# Mutating a helical minibinder against a DUF4154 domain-containing protein

The starting design was a 93-residue helical minibinder that lay against its target, a DUF4154 domain-containing protein from an Acidobacteriota bacterium, mainly through helix 3.

Target sequence: MMTRSPEFRLPARVWTTVTATVLLISLFSLTRADEPLPNVAASLGLKIISLQKRFAVKPEGVTVFVLGDDNVAKAFLSYVNQSVGTMRVAKVVSGDELPAEKPDILFIGDKNRVQEAIKYTRANGVLSMARNEKFIAQGVTLTVYLTPSGTPSVSVNMSGALLEGVEVNPATLKVARVAR

Starting binder: DEREEFREDLEELLEWLLEVREEYERLLRRIDNEGEKREIRRARAELIDEYDDALRRVRDRESDDDDRREVLRRMFFILVQLEDNLRRFRRRA

Structure prediction before any mutation:
């Protein structure tokens, strides 16, 4: 018979805590589309990006452009001059128009401009990213989204990654779903 | 063997969890405010409880490949959240 720490011996407490956390997240979701919070999209997305060789070892750090989502832009700005793993976030820019100076990562926040944005990312070797599950079928490469149960998940489009010049680290496939 | 690969992946996540917990302890030692310490401990405990629950589901049931992958994803997300919370707490301190 195994004696464990208090957290192991209190399963009812675990369920109560999870339930309370889910309820709080659900209340915020009722005022918005079923999308992960900006901090969740930024933190989980950057963690997945940090696994990819192209970005992990870039000495000047990565640049993120946020197209049409001020709350996500604020979340990414909190990462400027910070590291995720070995990857440093050097610069975050936001705007309502596709940038003339190409970033490393383009976050697509405007549902009306997904195809235009993907055309840009494919043409310029930029990683496309979003937090709207409906953008997965439209071909966005890295999407952070909520499952029907309200938990965060990540989708990677392997064809999109290839076209954007990103070799996907096999470790990514253990924690992300493959879109197609 | 997928069961051996799953065990190896769990060991990597546990090593990561232990590293993160050590970073939390270092942060807590630097903080003087008892209210802030309680907030940090509460936030950590909630996520560690979720981590333990996810791990228990795999041990308590015969799991297939889809179940094991889902548990790994959930545990990975919990660790990312623990690290993001730690980053935000450090910025305030």
């Amino acid at each position: 018979m195994m004696t464990r720490s208090p957290e192991f011996r209190l399963p009812a407490r675990v369920w109560t805590t999870v339930t309370a956390t889910v309820l709080l997240i659900s209340l915020f979701s009722l005022t918005r589309a079923d999308e992960p919070l900006p901090n969740v999209a930024a933190s989980l997305g950057l963690k997945i990006i940090s696994l990819q060789k192209r970005f992990a070892v870039k000495p000047e750090g990565v640049t993120v452009f946020v197209l049409g989502d001020d709350n996500v832009a604020k979340a990414f700005l909190s990462y400027v001059n910070q590291s995720v793993g070995t990857m440093r976030v050097a610069k975050v820019v936001s705007g309502d128009e596709l940038p003339a100076e190409k970033p490393d990562i383009l976050f697509i926040g405007d549902k009306n401009r997904v195809q235009e944005a993907i055309k840009y990312t494919r043409a310029n070797g930029v990683l496309s990213m979003a937090r709207n599950e409906k953008f997965i079928a439209q071909g966005v490469t890295l999407t952070v989204y909520l499952t029907p149960s309200g938990t965060p998940s990540v989708s990677v489009n392997m064809s999109g990654a290839l076209l954007e010049g990103v070799e996907v680290n096999p470790a990514t496939l253990k924690v992300a779903r493959v879109a197609r | 063997d997928e069961r051996e690969e799953f065990r190896e992946d769990l060991e990597e996540l546990l090593e990561w969890l232990l590293e993160v917990r050590e970073e939390y302890e270092r942060l807590l030692r630097r903080i003087d405010n008892e209210g802030e310490k309680r907030e940090i401990r509460r936030a950590r405990a909630e996520l560690i409880d979720e981590y333990d629950d996810a791990l228990r589901r795999v041990r308590d049931r015969e799991s297939d490949d889809d179940d094991r992958r889902e548990v790994l994803r959930r545990m990975f997300f919990i660790l990312v959240q623990l690290e993001d919370n730690l980053r935000r707490f450090r910025r305030r301190a």

All structures and effects on binding described here were inferred by computation, not observed in experiments.

In the middle of helix 3, the binder's F76, F77 and V80 covered a largely nonpolar target patch including L44, I48, P152 and V175. Further along, D84, R87 and R91 hydrogen-bonded around the target's S78, Y79 and Q82. Salt bridges joined binder E70 to target R177 and binder E83 to target K47. From helix 1, W16 leaned on that same lysine, while E5 and D9 paired with target K174.

Each mutant was compared with the parent, meaning the best design up to that point.

## F77V and A93L

F77V with A93L gave a predicted gain and became the parent. On helix 3, valine kept the phenylalanine's contacts with target L44 and P152 but gave up S153 and V154. The binder shifted, and its R91 lost the hydrogen bond to target S78. Terminal residue 93 made no lasting contact either way. A smaller side chain at 77 may have seated the helix better, though neither mutation was tested alone.

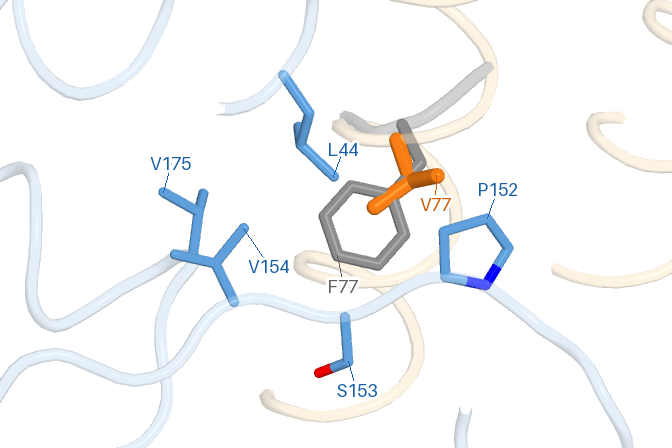
F77V, with the old side chain gray, the new one orange, and target L44, P152, S153, V154 and V175 blue. Each close-up shows one of several predicted models, with close polar atoms joined by dashes; the text follows the consensus of the predictions, so the two can differ.

## W16Q and F76A

Combining W16Q and F76A brought a large predicted loss, and the complex could not be modelled reliably. In the parent, both aromatic rings lay against target K47, and F76 also touched L44, I48 and V175. Removing both probably stripped away too much nonpolar contact.

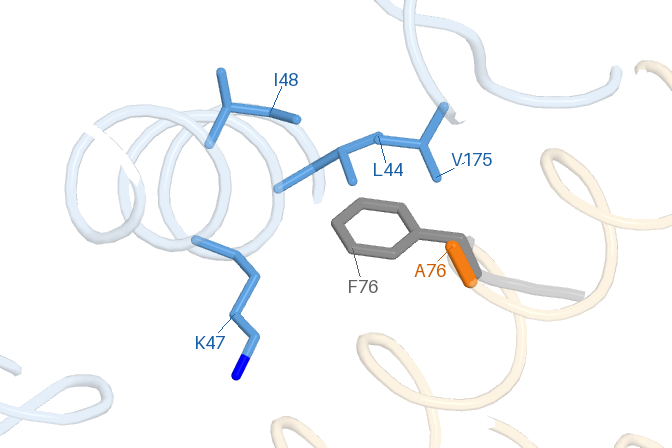
F76A laid onto the parent's pose, beside target L44, K47, I48 and V175.

## F76W, V80L and R87E

The F76W, V80L and R87E mutant also suffered a large predicted loss, with no trustworthy placement. Larger side chains at 76 and 80 may have crowded the target around L44 and K47. Glutamate at 87, meanwhile, could not donate the hydrogen bonds that arginine had made to target S78 and Y79.

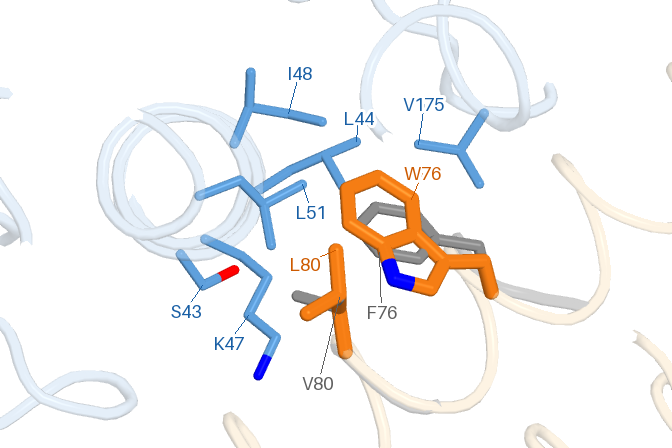
F76W and V80L laid onto the parent's pose, near target S43, L44, K47, I48, L51 and V175.

## E70Q and R87K

A large predicted loss followed E70Q and R87K, conservative as they looked. Neutral Q70 gave up the salt bridge to target R177. K87 still hydrogen-bonded to target S78 and touched Y79, but lost the bonds to the S78 backbone and Y79, along with the Q82 contact. Binder R91 regained its backbone bond, yet both ends of the helix 3 interface had lost polar contacts, which may explain the result.

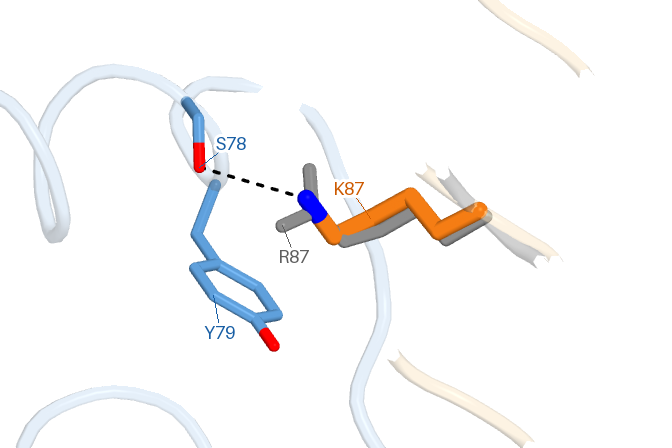
R87K beside target S78 and Y79, with the parent laid onto the new pose.

## E5F, R73Q and V80M

Together, E5F, R73Q and V80M produced a large predicted loss and left the binding mode uncertain. Phenylalanine could not replace E5's salt bridge to target K174. R73 had sat near the like charge of target R177 but also rested on V175, so replacing it was not necessarily a relief. Methionine may have been too long for valine's place against target S43, L44 and K47.

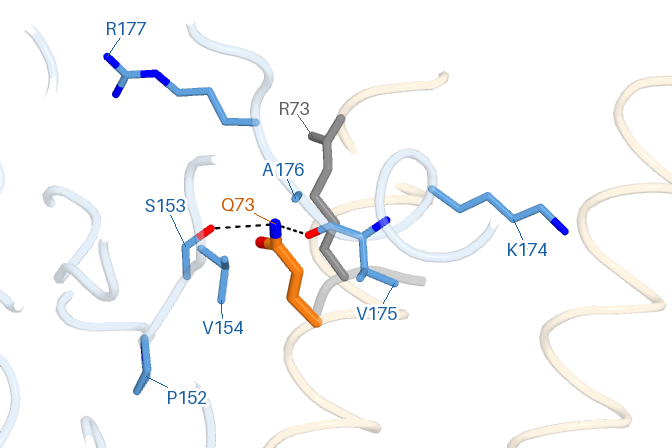
R73Q near target K174, V175, A176, R177 and the P152–V154 stretch.

## I48E and Q81L

I48E and Q81L yielded a predicted gain, and both were carried forward. On helix 3, Q81 had only grazed target V40 and P152, whereas leucine settled against V40, a natural nonpolar partner. That was the likelier source of the gain, since the binder's residue 48, on helix 2, stayed clear of the target.

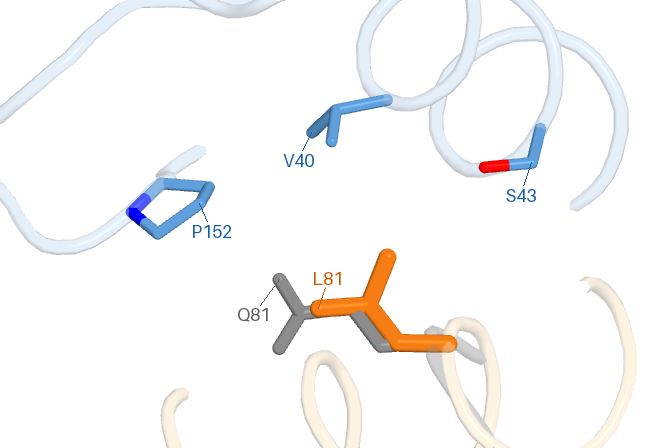
Q81L with target V40, S43 and P152.

## D9E and R87Y

With D9E and R87Y, the predicted loss was large. E9 preserved the salt bridge to target K174, but Y87 lost arginine's hold on target S78 and Y79. The binder moved, and its E5 parted from K174. Position 87 seemed the more probable cause.

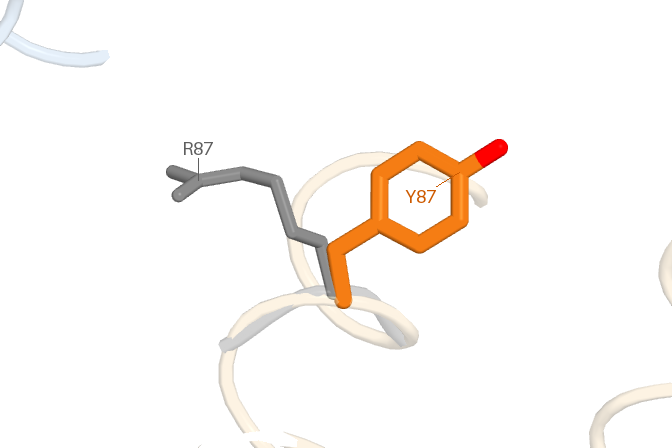
R87Y with the parent laid onto the new pose and no target residue near enough to draw.

## R68Q and R74Q

R68Q and R74Q left predicted binding essentially unchanged, and the parent stayed. Neither helix 3 position engaged the target consistently before or after, so these positive charges appeared dispensable.

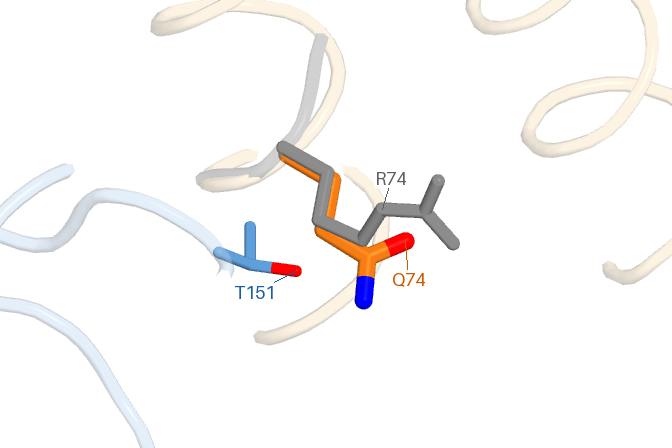
R74Q near target T151.

## E5Y, R87Y and R91D

The next mutant, E5Y with R87Y and R91D, showed a large predicted loss. Y5 abandoned target K174, and Y87 again found no stable partner. D91 merely brushed target Q82, where arginine had bonded to the S78 backbone. The binder was displaced, plausibly because it had lost polar anchors on both helices.

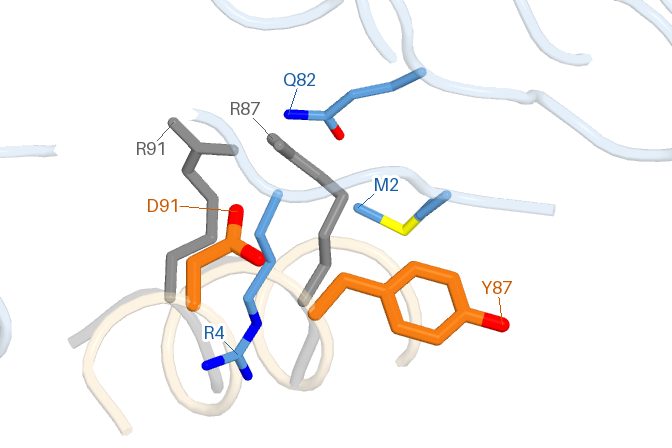
R87Y and R91D with target M2, R4 and Q82, the parent laid onto the new pose.

## F76I and E83D

Pairing F76I with E83D led to a large predicted loss and no dependable model of the complex. Isoleucine was still hydrophobic but lacked the ring that had spanned target L44, K47, I48 and V175. The shorter aspartate may also have struggled to reach K47, glutamate's salt-bridge partner.

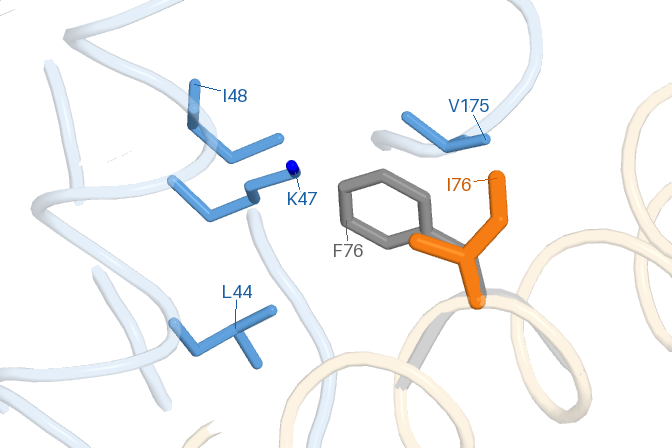
F76I laid onto the parent's pose, among target L44, K47, I48 and V175.

## R69W, R74T and F76Y

R69W, R74T and F76Y came out as a predicted loss, though a smaller one. Y76 retained target K47 and V175 but lost L44 and I48, suggesting that its hydroxyl suited this nonpolar site poorly. The other changes were marginal: W69 dropped a faint contact with target K174, and T74 made one with T151.

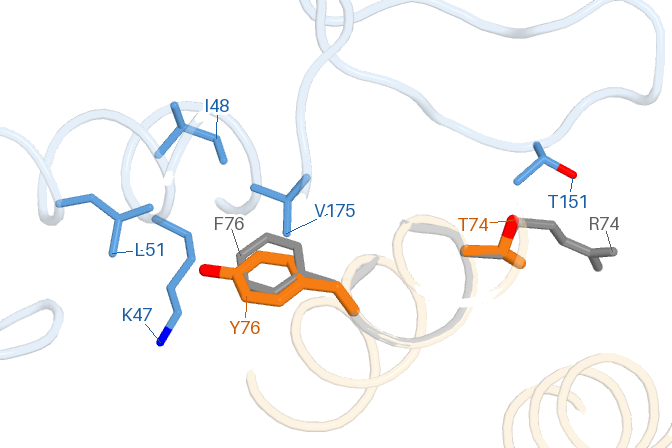
F76Y and R74T near target K47, I48, L51, T151 and V175, with the parent laid onto the new pose.

## R74Y, R87Y and R88Y

Introducing R74Y, R87Y and R88Y on helix 3 caused a large predicted loss. Y74 found target T151 and Y88 found V18, but Y87 only skimmed Y79 and made no hydrogen bond to S78. As the binder repositioned, its E5 left target K174 and its L81 left V40. The new aromatic contacts apparently could not repay those losses.

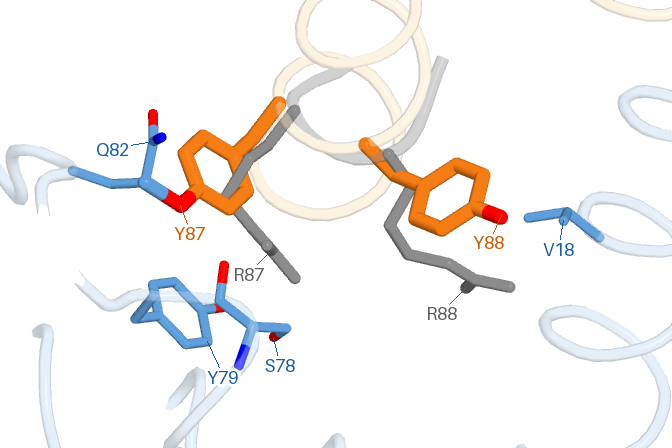
R87Y and R88Y with target V18, S78, Y79 and Q82, the parent laid onto the new pose.

## L13F, D84E and R92A

A predicted gain came from L13F, D84E and R92A, making this mutant the parent. E84 kept the contact with target S43 and the hydrogen bond to Y79, but let go of N39. F13 on helix 1 lightly touched target V175, as A92 did L10 and V18. The binder adjusted, bringing its R87 against target S78. These modest changes did not single out a cause.

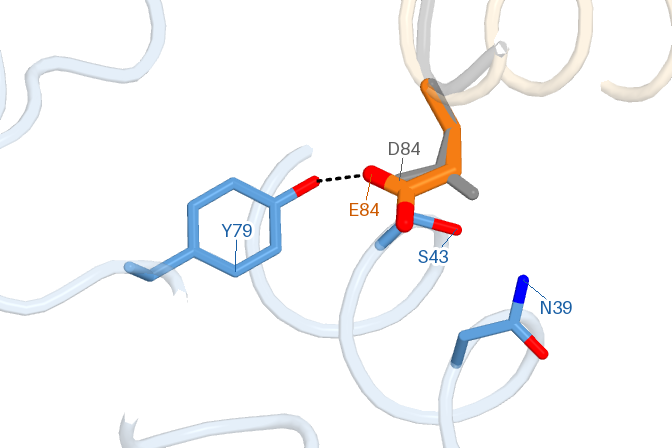
D84E beside target N39, S43 and Y79, with the parent laid onto the new pose.

## E4A and I40V

E4A and I40V made no appreciable predicted difference and were not kept. Residue 4 stayed off the target. On helix 2, the binder's V40 met target W15 more fully than isoleucine had, and its R91 came against target S78, but neither contact brought a net benefit.

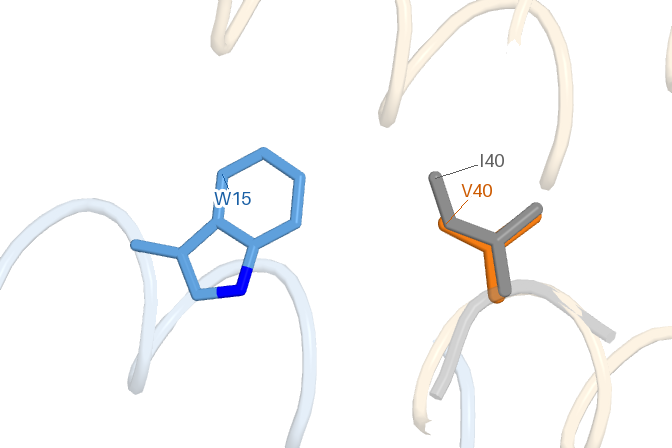
I40V next to target W15.

## E36D and E84W

For E36D with E84W, the result was a large predicted loss. The shorter D36 on helix 2 lost target W15. W84 lay against target N39 and S43 but forfeited the hydrogen bond to Y79. In the altered pose, binder L81 left target V40, and R87 traded its bonds to target S78 for one to the S83 backbone. The bulky indole may have pushed helix 3 out of place.

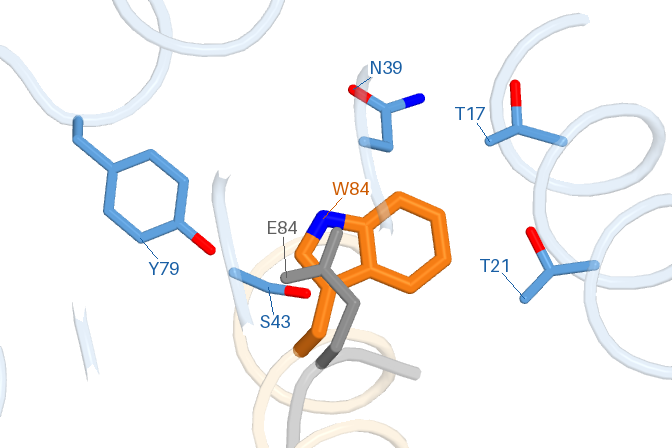
E84W among target T17, T21, N39, S43 and Y79.

## E19V, E36L and D49R

Predicted binding held about level with E19V, E36L and D49R, so the parent remained. L36 extended the contact with target W15 to L10 and V18, while residues 19 and 49 stayed unengaged. A shift also brought binder L47 onto target I25 and N85 onto T21 and I25. The contacts did not explain why this extra packing brought no gain.

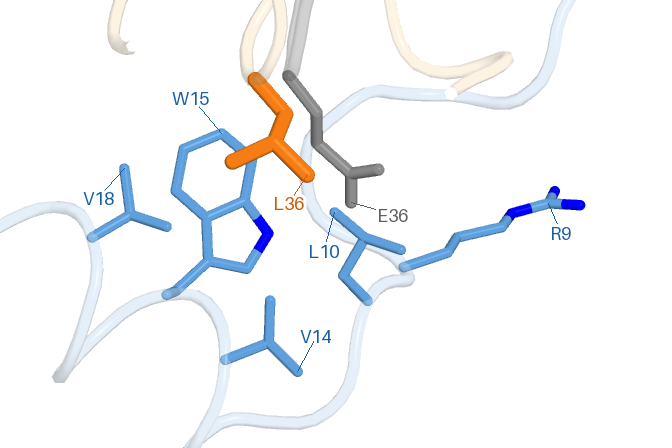
E36L with target R9, L10, V14, W15 and V18.

## A43L and V58A

A43L with V58A was likewise neutral in the predictions and was not retained. The binder's L43, on helix 2, turned a glancing contact with target V22 into a fuller one, while residue 58 remained away from the interface. With the binder reseated, its E46, E50 and L81 met target F28, L27 and I25, respectively, again without an overall benefit.

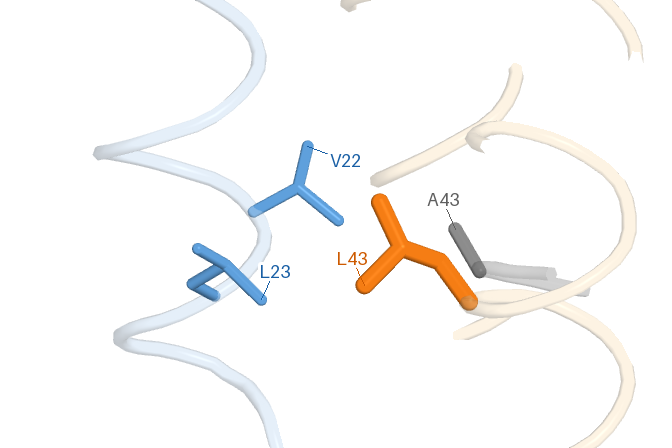
A43L beside target V22 and L23.

## The final design

The best design was the one produced by L13F, D84E and R92A, which also carried F77V, A93L, I48E and Q81L. It represented a large predicted gain over the start, with a confidently modelled interface.

Final binder: DEREEFREDLEEFLEWLLEVREEYERLLRRIDNEGEKREIRRARAELEDEYDDALRRVRDRESDDDDRREVLRRMFVILVLLEENLRRFRRAL

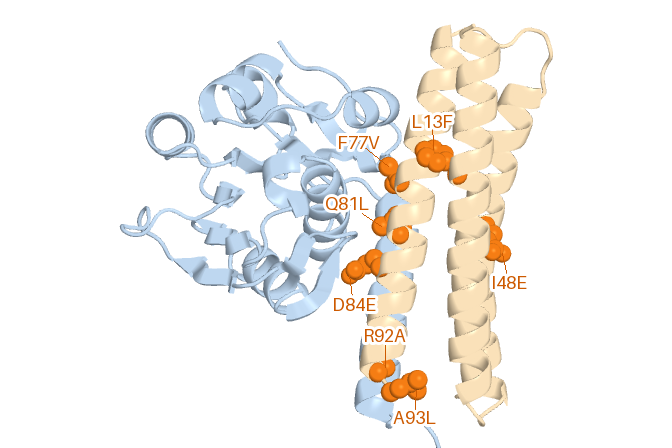
The final complex, with the target pale blue, the binder pale orange and the side chains changed from the start as orange spheres.

## What the target wants

The predictions favored a nonpolar face on the binder's helix 3: phenylalanine at 76 against target K47, I48 and V175, compact valines at 77 and 80 around target L44, and leucine at 81 against target V40. Around it, they favored acidic residues facing the target's positive charges, with E5 and D9 at K174, E70 at R177 and E83 at K47, which binder W16 also covered. Arginine at 87, bonding to target S78, and glutamate at 84, bonding to Y79, completed the site.

Every mutant that replaced the binder's F76, V80 or R87 gave a predicted loss, as did those that removed the charge at 5 or 70, shortened E83 or put tryptophan at 84. These are the changes to avoid, although each came with other mutations, so individual blame remains an inference. Extra nonpolar contact between helix 2 and the target's W15–V22 stretch was tolerated but offered no predicted gain.